# Side-chain changes in a minibinder against FliS

The site on FliS, a flagellar biosynthesis protein from Rhodobacterales, poses a mixed chemical problem. Its helices present aliphatic and aromatic side chains interspersed with hydroxyls and charges, while its loops expose backbone groups. A binder has to cover the greasy surface without leaving polar atoms buried and unpaired.

Target sequence: MRDKPMNELSPQMIYKRTQATAVPELNDVHDLIYVTLKELHRSLAVLNEKPTFGSDVHNNHSSRALTALYVLQVSLDFDRGGEIATNLFKLYEYCRSQLVGLSTRDESADISTSLTIITELLDAWKRIK

Starting 70-residue minibinder: MKEAIIKFFKKSEKAQSLLVAFLAFQEEPEELSKEERLEKAYEKLLKYAKKKGFSEKSAEEAYEIFKKVV

Predicted complex (target, then binder):
């Protein structure tokens, strides 16, 4: 039983998971940003559960979150987006600083606030969409 | 309202390709090596770029940037 492949999930569950992150179904920059925010949120949620420092879970999700923040920040258009784009950049900078603190074992690092920020962005994004 | 939010983000082929490279990489199982995930992500990026009419050059440039970040 323990040597069963990870792919024993039902076809329905595999289909839904693939659809949630399936690149070919993303049609425009709105879809790309939304799913990127969801990926960031997922990794922050994992890190908020305080996986063991140095574990694969910790390292993988720290890397995933930092990479997501990087692509989100470089995707901002300050010319068209003005003050809102600047504020989004500052929010991502805050999240990035807390992730760096976590990876340097800074006791004051606070992932829960970053998770709350990204959750609120996702909720706002859903309401406008 | 969608148009209002979309204006905060770049719409260039390279910017979109960078997001695609990231998402395609994230789709790959963590059990694979980084190099294997990058190779599969590039294949998905090129398919996406072809579908959208993006130049291969823009996709390639985005992929090279992405490789440096991961």
């Amino acid at each position: 039983m323990r040597d069963k492949p990870m792919n024993e999930l039902s076809p329905q569950m595999i289909y839904k998971r693939t659809q949630a992150t399936a690149v070919p179904e993303l049609n425009d920059v709105h879809d790309l940003i939304y799913v990127t925010l969801k990926e960031l949120h997922r990794s922050l949620a994992v890190l908020n559960e305080k996986p063991t420092f140095g574990s694969d879970v910790h390292n993988n999700h720290s890397s995933r979150a930092l990479t997501a923040l990087y692509v989100l920040q470089v995707s901002l258009d300050f010319d068209r987006g003005g003050e809102i784009a600047t504020n989004l950049f500052k929010l991502y900078e805050y999240c990035r600083s807390q992730l760096v603190g976590l990876s340097t074992r800074d006791e004051s690092a606070d992932i829960s606030t970053s998770l709350t920020i990204i959750t609120e962005l996702l909720d706002a994004w859903k309401r406008i969409k | 309202m969608k148009e209002a939010i979309i204006k905060f983000f770049k719409k260039s082929e390279k910017a979109q390709s960078l997001l695609v490279a990231f998402l395609a990489f994230q789709e790959e199982p963590e059990e694979l090596s980084k190099e294997e995930r990058l190779e599969k992500a590039y294949e998905k990026l090129l398919k996406y770029a072809k579908k959208k009419g993006f130049s291969e050059k823009s996709a390639e440039e985005a992929y090279e940037i992405f490789k440096k970040v991961v």

Structures and binding outcomes alike are in silico predictions from a model of the interface, not measurements.

At the start, binder helix 1 and the following loop meet the target around Ser75, Asp77 and Trp125. Helix 2 lies across target Leu32, Thr36 and Val71, helix 3 reaches the target stretch from Val23 to Asn27, and helix 4 touches target Thr67 and Tyr70. Each variant is compared with the parent sequence, meaning the best design so far.

## 1. Threonine in place of Glu30

Threonine in place of Glu30 leaves the design a weaker predicted binder. This binder loop glutamate forms a salt bridge with target Arg64, whereas the short, neutral threonine finds no lasting partner. Binder Gln26 gains a hydrogen bond to that arginine, apparently too little to replace the charge pair. The parent sequence stays.

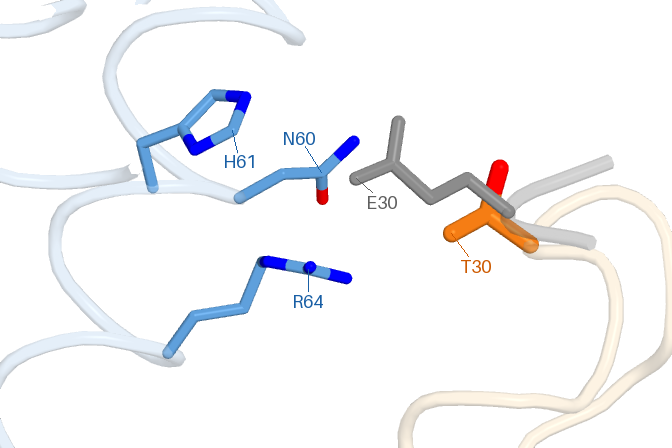
Threonine (orange) in place of binder Glu30 (gray), with target Asn60, His61 and Arg64 in blue. Dashes in these pictures mark polar contacts in a single prediction; the text goes by what most predictions agree on, which may be fewer bonds.

## 2. Asparagine in place of Phe66

Judged against the parent sequence, the variant with asparagine in place of Phe66 has a far looser predicted hold. The phenylalanine, on binder helix 4, rests against target Thr67. With asparagine, no reliable binding arrangement emerges. A small amide may forfeit both that nonpolar contact and packing within the binder. Phe66 is kept.

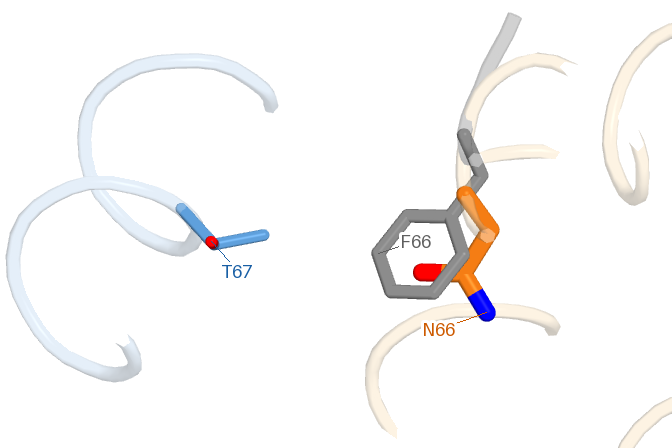
Asparagine in place of binder Phe66, beside target Thr67.

## 3. Histidine in place of Phe22

With histidine in place of Phe22, the binder is expected to hold on much more loosely than the parent sequence does. From helix 2, phenylalanine spans target Thr36, Glu39, Thr67, Ala68 and Val71. Histidine gives up Thr36 and Glu39, and binder Leu19 also loses target Thr36. New contacts from binder Val20 to target Val23 and binder Gln26 to target Arg64 do not compensate. The smaller, more polar ring probably bridges these target helices poorly.

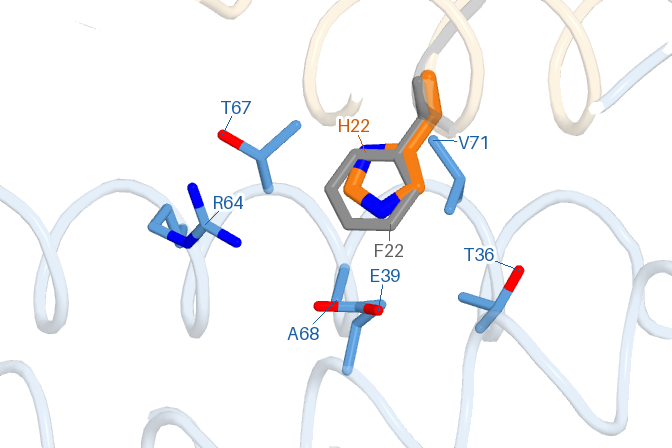
Histidine in place of binder Phe22, among target Thr36, Glu39, Thr67, Ala68 and Val71.

## 4. Glutamate in place of Leu23

As I read the prediction, glutamate in place of Leu23 is a large loss for binding. This helix 2 leucine nestles against target Leu32, Val35 and Thr36, and the variant cannot be placed on the target with confidence. A likely cause is the cost of stripping water from a carboxylate against a mostly nonpolar patch.

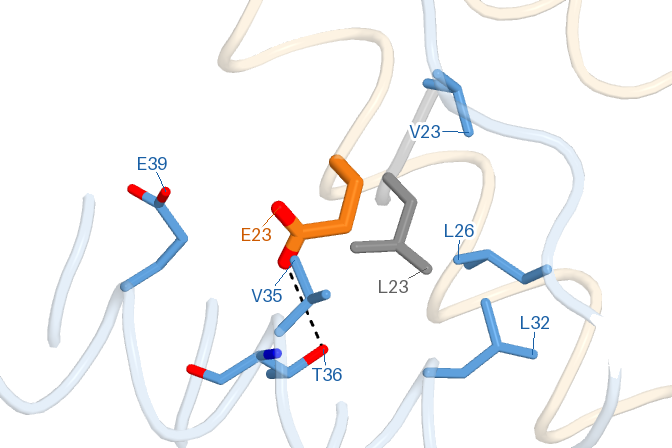
Glutamate in place of binder Leu23, with target Leu32, Val35, Thr36 and Glu39.

## 5. Lysine in place of Glu31

Lysine in place of Glu31 on the binder: computed binding sharply down against the parent sequence. This loop glutamate has no persistent target contact, yet the lysine variant has no dependable bound structure. The contacts do not explain the result, though charge reversal might disturb the binder's own loop.

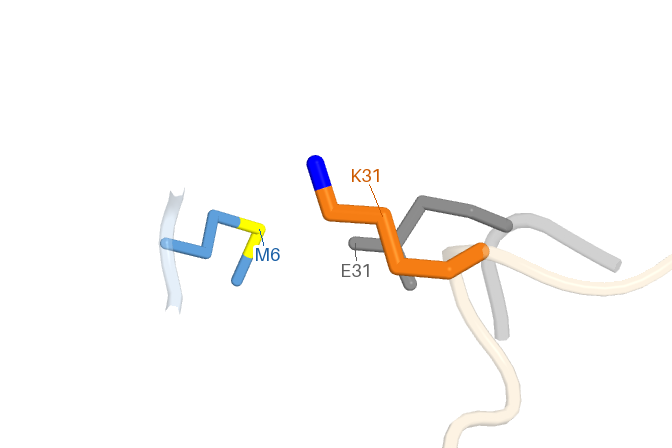
Lysine in place of binder Glu31, overlaid on the parent's pose, with target Met6.

## 6. Phenylalanine in place of Leu18

Phenylalanine in place of Leu18 makes for a much weaker binder in the model. The leucine, on helix 2, leans on target Val71, while the variant's placement is uncertain. Both side chains are hydrophobic, so shape is the likelier problem: a rigid ring may not fit where a branched chain does.

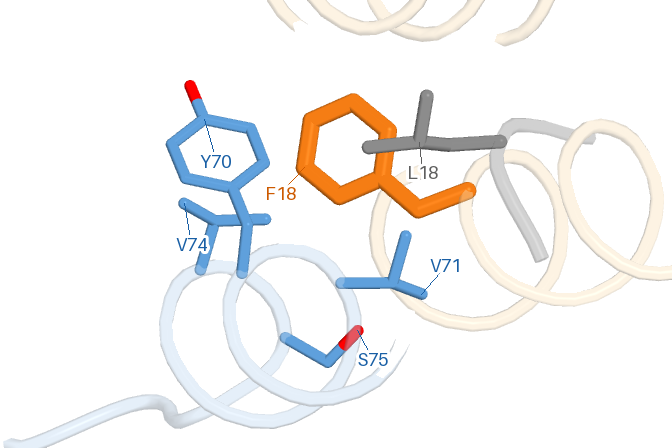
Phenylalanine in place of binder Leu18, near target Tyr70, Val71, Val74 and Ser75.

## 7. Histidine in place of Leu19

Relative to the parent sequence, histidine in place of Leu19 gives a far looser modelled grip. This helix 2 leucine sits among target Leu32, Ile33, Thr36 and Val71. Histidine adds hydrogen bonds to target Thr36 and Ser75, and binder Ile6 picks up target Trp125, but both the histidine and binder Leu23 lose target Leu32. The new bonds seem not to repay the lost packing and the burial of a polar ring.

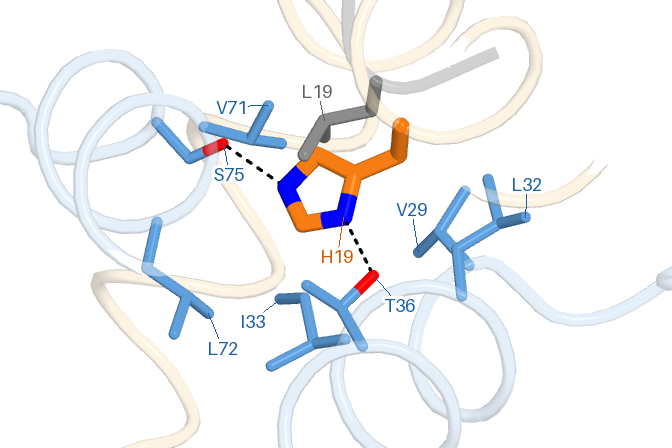
Histidine in place of binder Leu19, among target Leu32, Ile33, Thr36, Val71 and Ser75.

## 8. Serine in place of Ala15

With serine in place of Ala15, the binder is predicted to hold on about as tightly as the parent sequence does. The helix 2 alanine makes no consistent target contact, and serine only grazes target Ser75. A small hydroxyl appears to be tolerated without contributing, and the change is not carried forward.

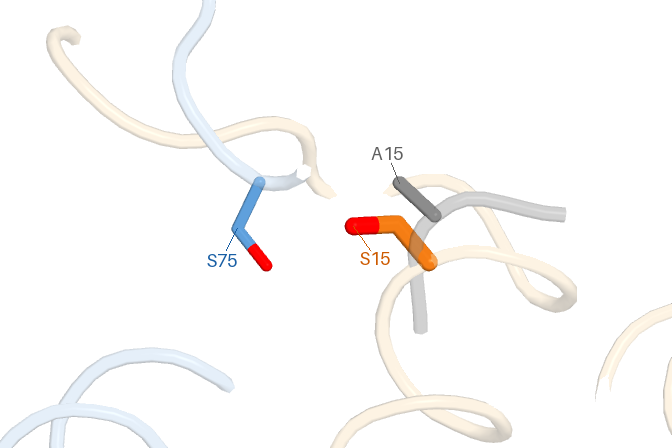
Serine in place of binder Ala15, beside target Ser75.

## 9. Tryptophan in place of Leu18

To my eye, tryptophan in place of Leu18 is a heavy loss for predicted binding. Leucine's contact with target Val71 gives way to a complex too uncertain to interpret. Together with the phenylalanine result, this suggests that this spot on helix 2 has little room for an aromatic ring.

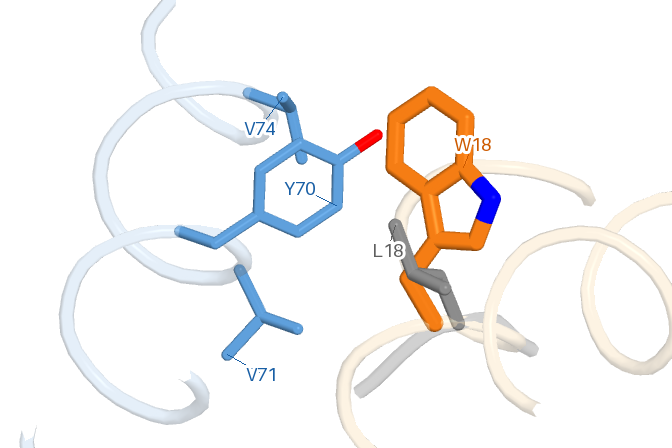
Tryptophan in place of binder Leu18, near target Tyr70, Val71 and Val74.

## 10. Asparagine in place of Ala24

Asparagine in place of Ala24 on the binder: expected binding roughly flat against the parent sequence. Either helix 2 residue merely brushes target Val23. Binder Glu27 loses its packing and its hydrogen bond to that valine's backbone, at no evident cost. Position 24 probably lies far enough toward the rim to accept an amide. Alanine stays.

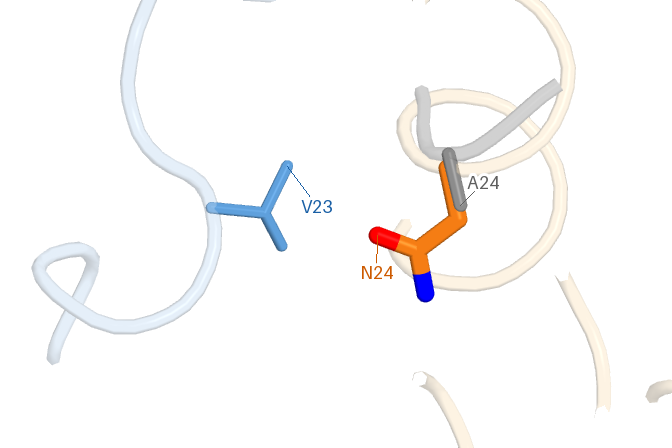
Asparagine in place of binder Ala24, beside target Val23.

## 11. Phenylalanine in place of Lys10

Phenylalanine in place of Lys10 leaves a far weaker predicted binder. This loop lysine hydrogen-bonds to the backbone of target Val74, pairs backbone to backbone with target Ser75, and lies along target Ser75, Leu76 and Asp77. The variant settles into no trustworthy arrangement. Phenylalanine lacks lysine's flexibility and side-chain hydrogen-bond donor, which this polar stretch may need.

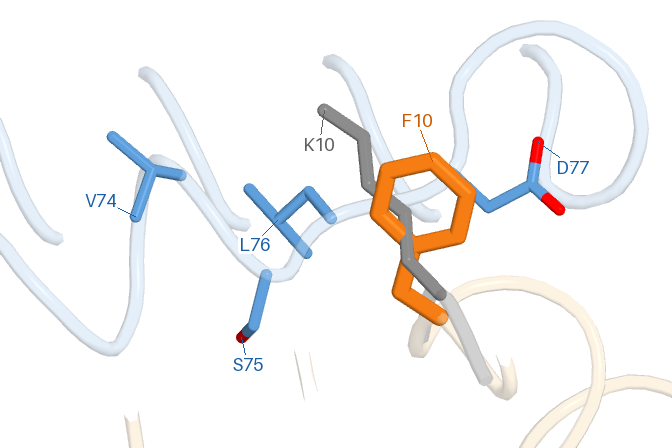
Phenylalanine in place of binder Lys10, with target Val74, Ser75, Leu76 and Asp77.

## 12. Arginine in place of Leu23

Set beside the parent sequence, the variant with arginine in place of Leu23 has a much looser computed hold. Where leucine covers target Leu32, Val35 and Thr36, arginine yields no credible docking. Both signs of charge now fare badly at this helix 2 position, which points to a need for nonpolar packing.

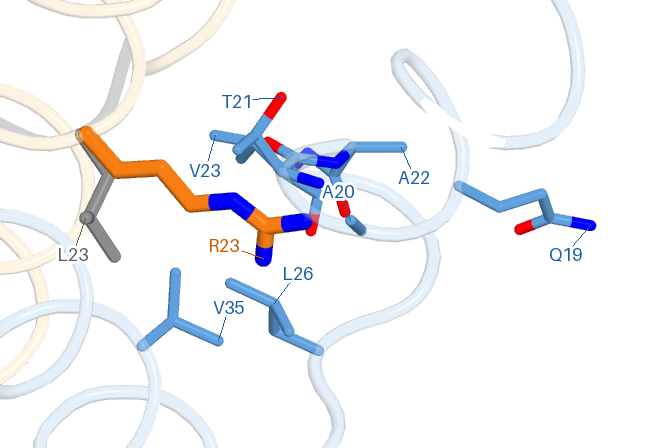
Arginine in place of binder Leu23, overlaid on the parent's pose, with target Val23, Leu26 and Val35.

## 13. Isoleucine in place of Glu27

With isoleucine in place of Glu27, the modelled binder grips far more loosely than the parent sequence does. The helix 2 glutamate hydrogen-bonds to the backbone of target Ala22 and Val23 and rests against that valine. Isoleucine touches target Ala20 instead, and binder Ile6 loses target Val29. Variant 10 sheds the Val23 contacts harmlessly, so losing polar anchoring here altogether may be what matters.

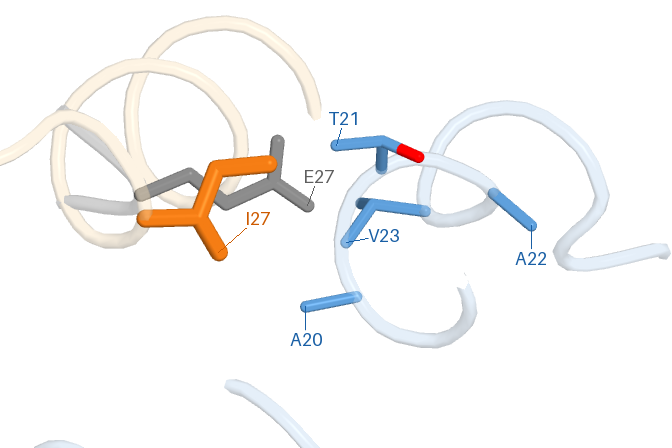
Isoleucine in place of binder Glu27, with target Ala20, Thr21, Ala22 and Val23.

## 14. Tyrosine in place of Lys10

I read tyrosine in place of Lys10 as a major loss for predicted binding. The ring reaches target Ile33, Leu72 and Trp125, hydrogen-bonding to target Tyr92 and the Leu72 backbone, while lysine's bonds to target Val74 and Ser75 disappear. The binder shifts: its Phe9 replaces its Phe8 in backbone pairing with target Asp77, and helix 1 contacts rearrange. The attractive new contacts seem to come at the price of the loop's alignment. The starting design remains the parent sequence.

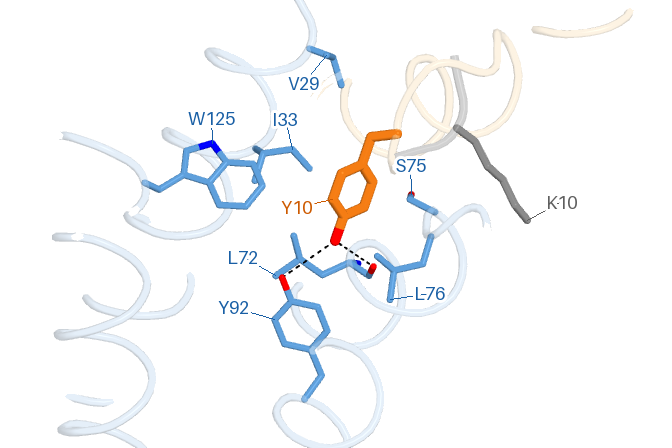
Tyrosine in place of binder Lys10, with target Ile33, Leu72, Ser75, Tyr92 and Trp125.

## 15. Phenylalanine in place of Ile5

Phenylalanine in place of Ile5 on the binder: predicted binding up against the parent sequence. From helix 1, both residues lie against target Trp125 and Ile128. Since the partners are unchanged, the gain plausibly comes from a broad ring covering them more fully, even though binder Leu19 loses target Thr36. Phe5 enters the parent sequence.

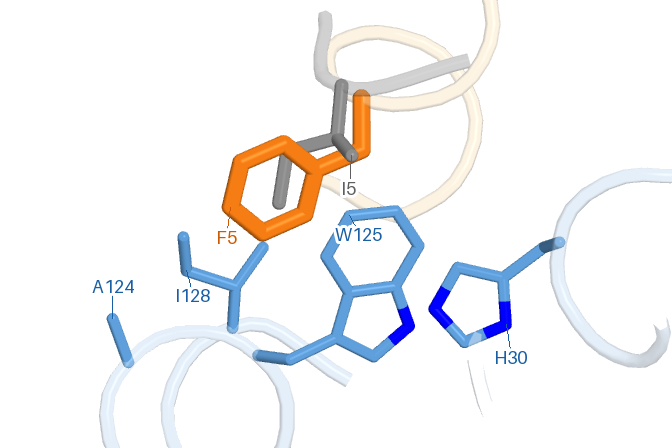
Phenylalanine in place of binder Ile5, with target His30, Ala124, Trp125 and Ile128.

## 16. Serine in place of Tyr48

Serine in place of Tyr48 leaves the design a much weaker computed binder than its Phe5 parent. The helix 3 tyrosine contacts target Val23 and hydrogen-bonds to the backbone of target Leu26, whereas serine touches only target Pro24. Binder Lys51 loses its bond to that proline's backbone, and binder Lys52 switches from the backbone of target Asn27 to that of Leu26. Although binder Leu23 picks up target Val23, serine is probably too short to secure this stretch. Tyr48 stays.

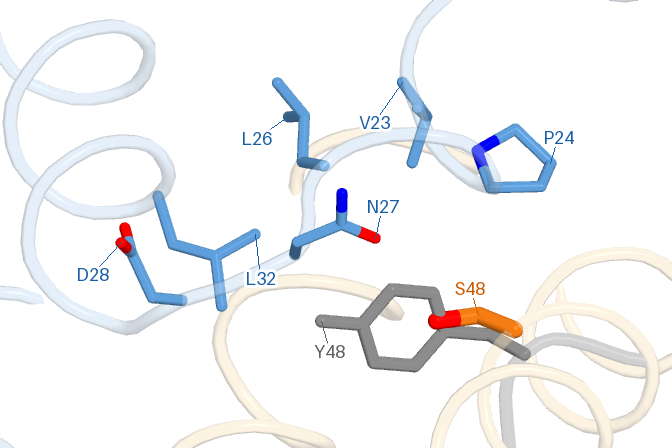
Serine in place of binder Tyr48, with target Val23, Pro24, Leu26 and Asn27.

## 17. Tyrosine in place of Phe9

Judged against the parent sequence, the variant with tyrosine in place of Phe9 has a firmer predicted hold. This loop residue keeps its packing against target Ile33, Ser75, Leu76 and Trp125 and adds a hydrogen bond to target Tyr92. Both it and binder Phe8 now reach target Leu88. Variant 14 also bonds to Tyr92 but displaces the loop. Here the hydroxyl extends a ring already in position, which likely explains the difference. The change is kept.

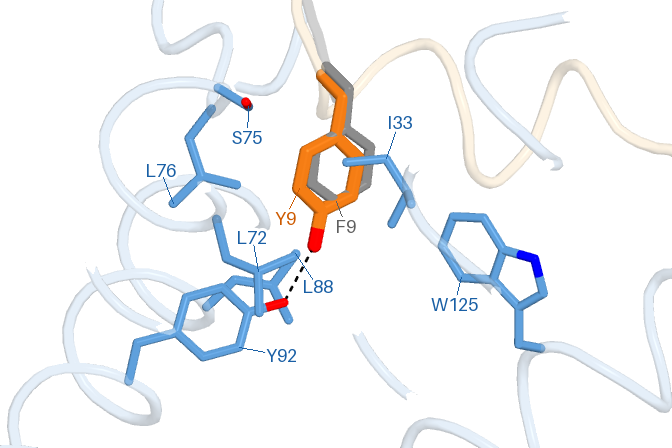
Tyrosine in place of binder Phe9, with target Ile33, Leu76, Leu88, Tyr92 and Trp125.

## What the predictions favor

The best design carries phenylalanine in place of Ile5 and tyrosine in place of Phe9. It is predicted to bind far better than the start, with a confidently modelled interface.

Final sequence: MKEAFIKFYKKSEKAQSLLVAFLAFQEEPEELSKEERLEKAYEKLLKYAKKKGFSEKSAEEAYEIFKKVV

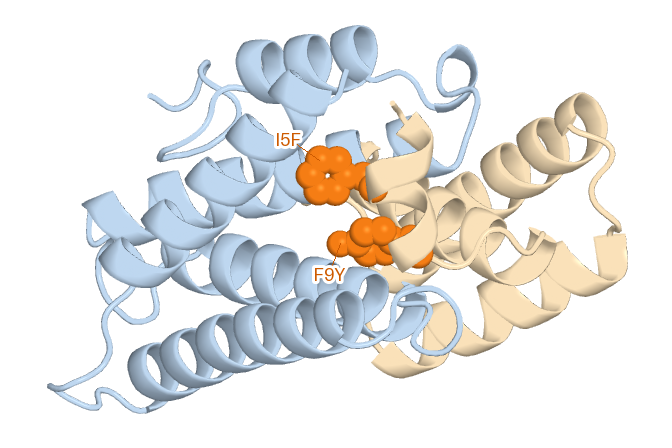
The final complex, with the target pale blue, the binder pale orange, and binder Phe5 and Tyr9 as orange spheres.

The predictions favor aromatic rings at binder positions 5 and 9 against target Trp125, with a hydroxyl at 9 to meet target Tyr92. Along helix 2 they favor leucines at 18, 19 and 23 and phenylalanine at 22, covering the target surface around Leu32 and Val71, with binder Phe66 against target Thr67. Around this nonpolar core they favor polar anchors: binder Lys10, Glu27 and Tyr48 for the target backbone, and binder Glu30 for target Arg64. Binder positions 15 and 24 accept the modest polar changes tried, without benefit.

They disfavor charge at binder position 23, histidine at 19 or 22, aromatic rings at 10 or 18, small polar residues at 48 or 66, and the tested replacements of the glutamates at 27, 30 and 31. In these variants, an added hydrogen bond accompanies better predicted binding only where the existing packing and backbone pairing survive.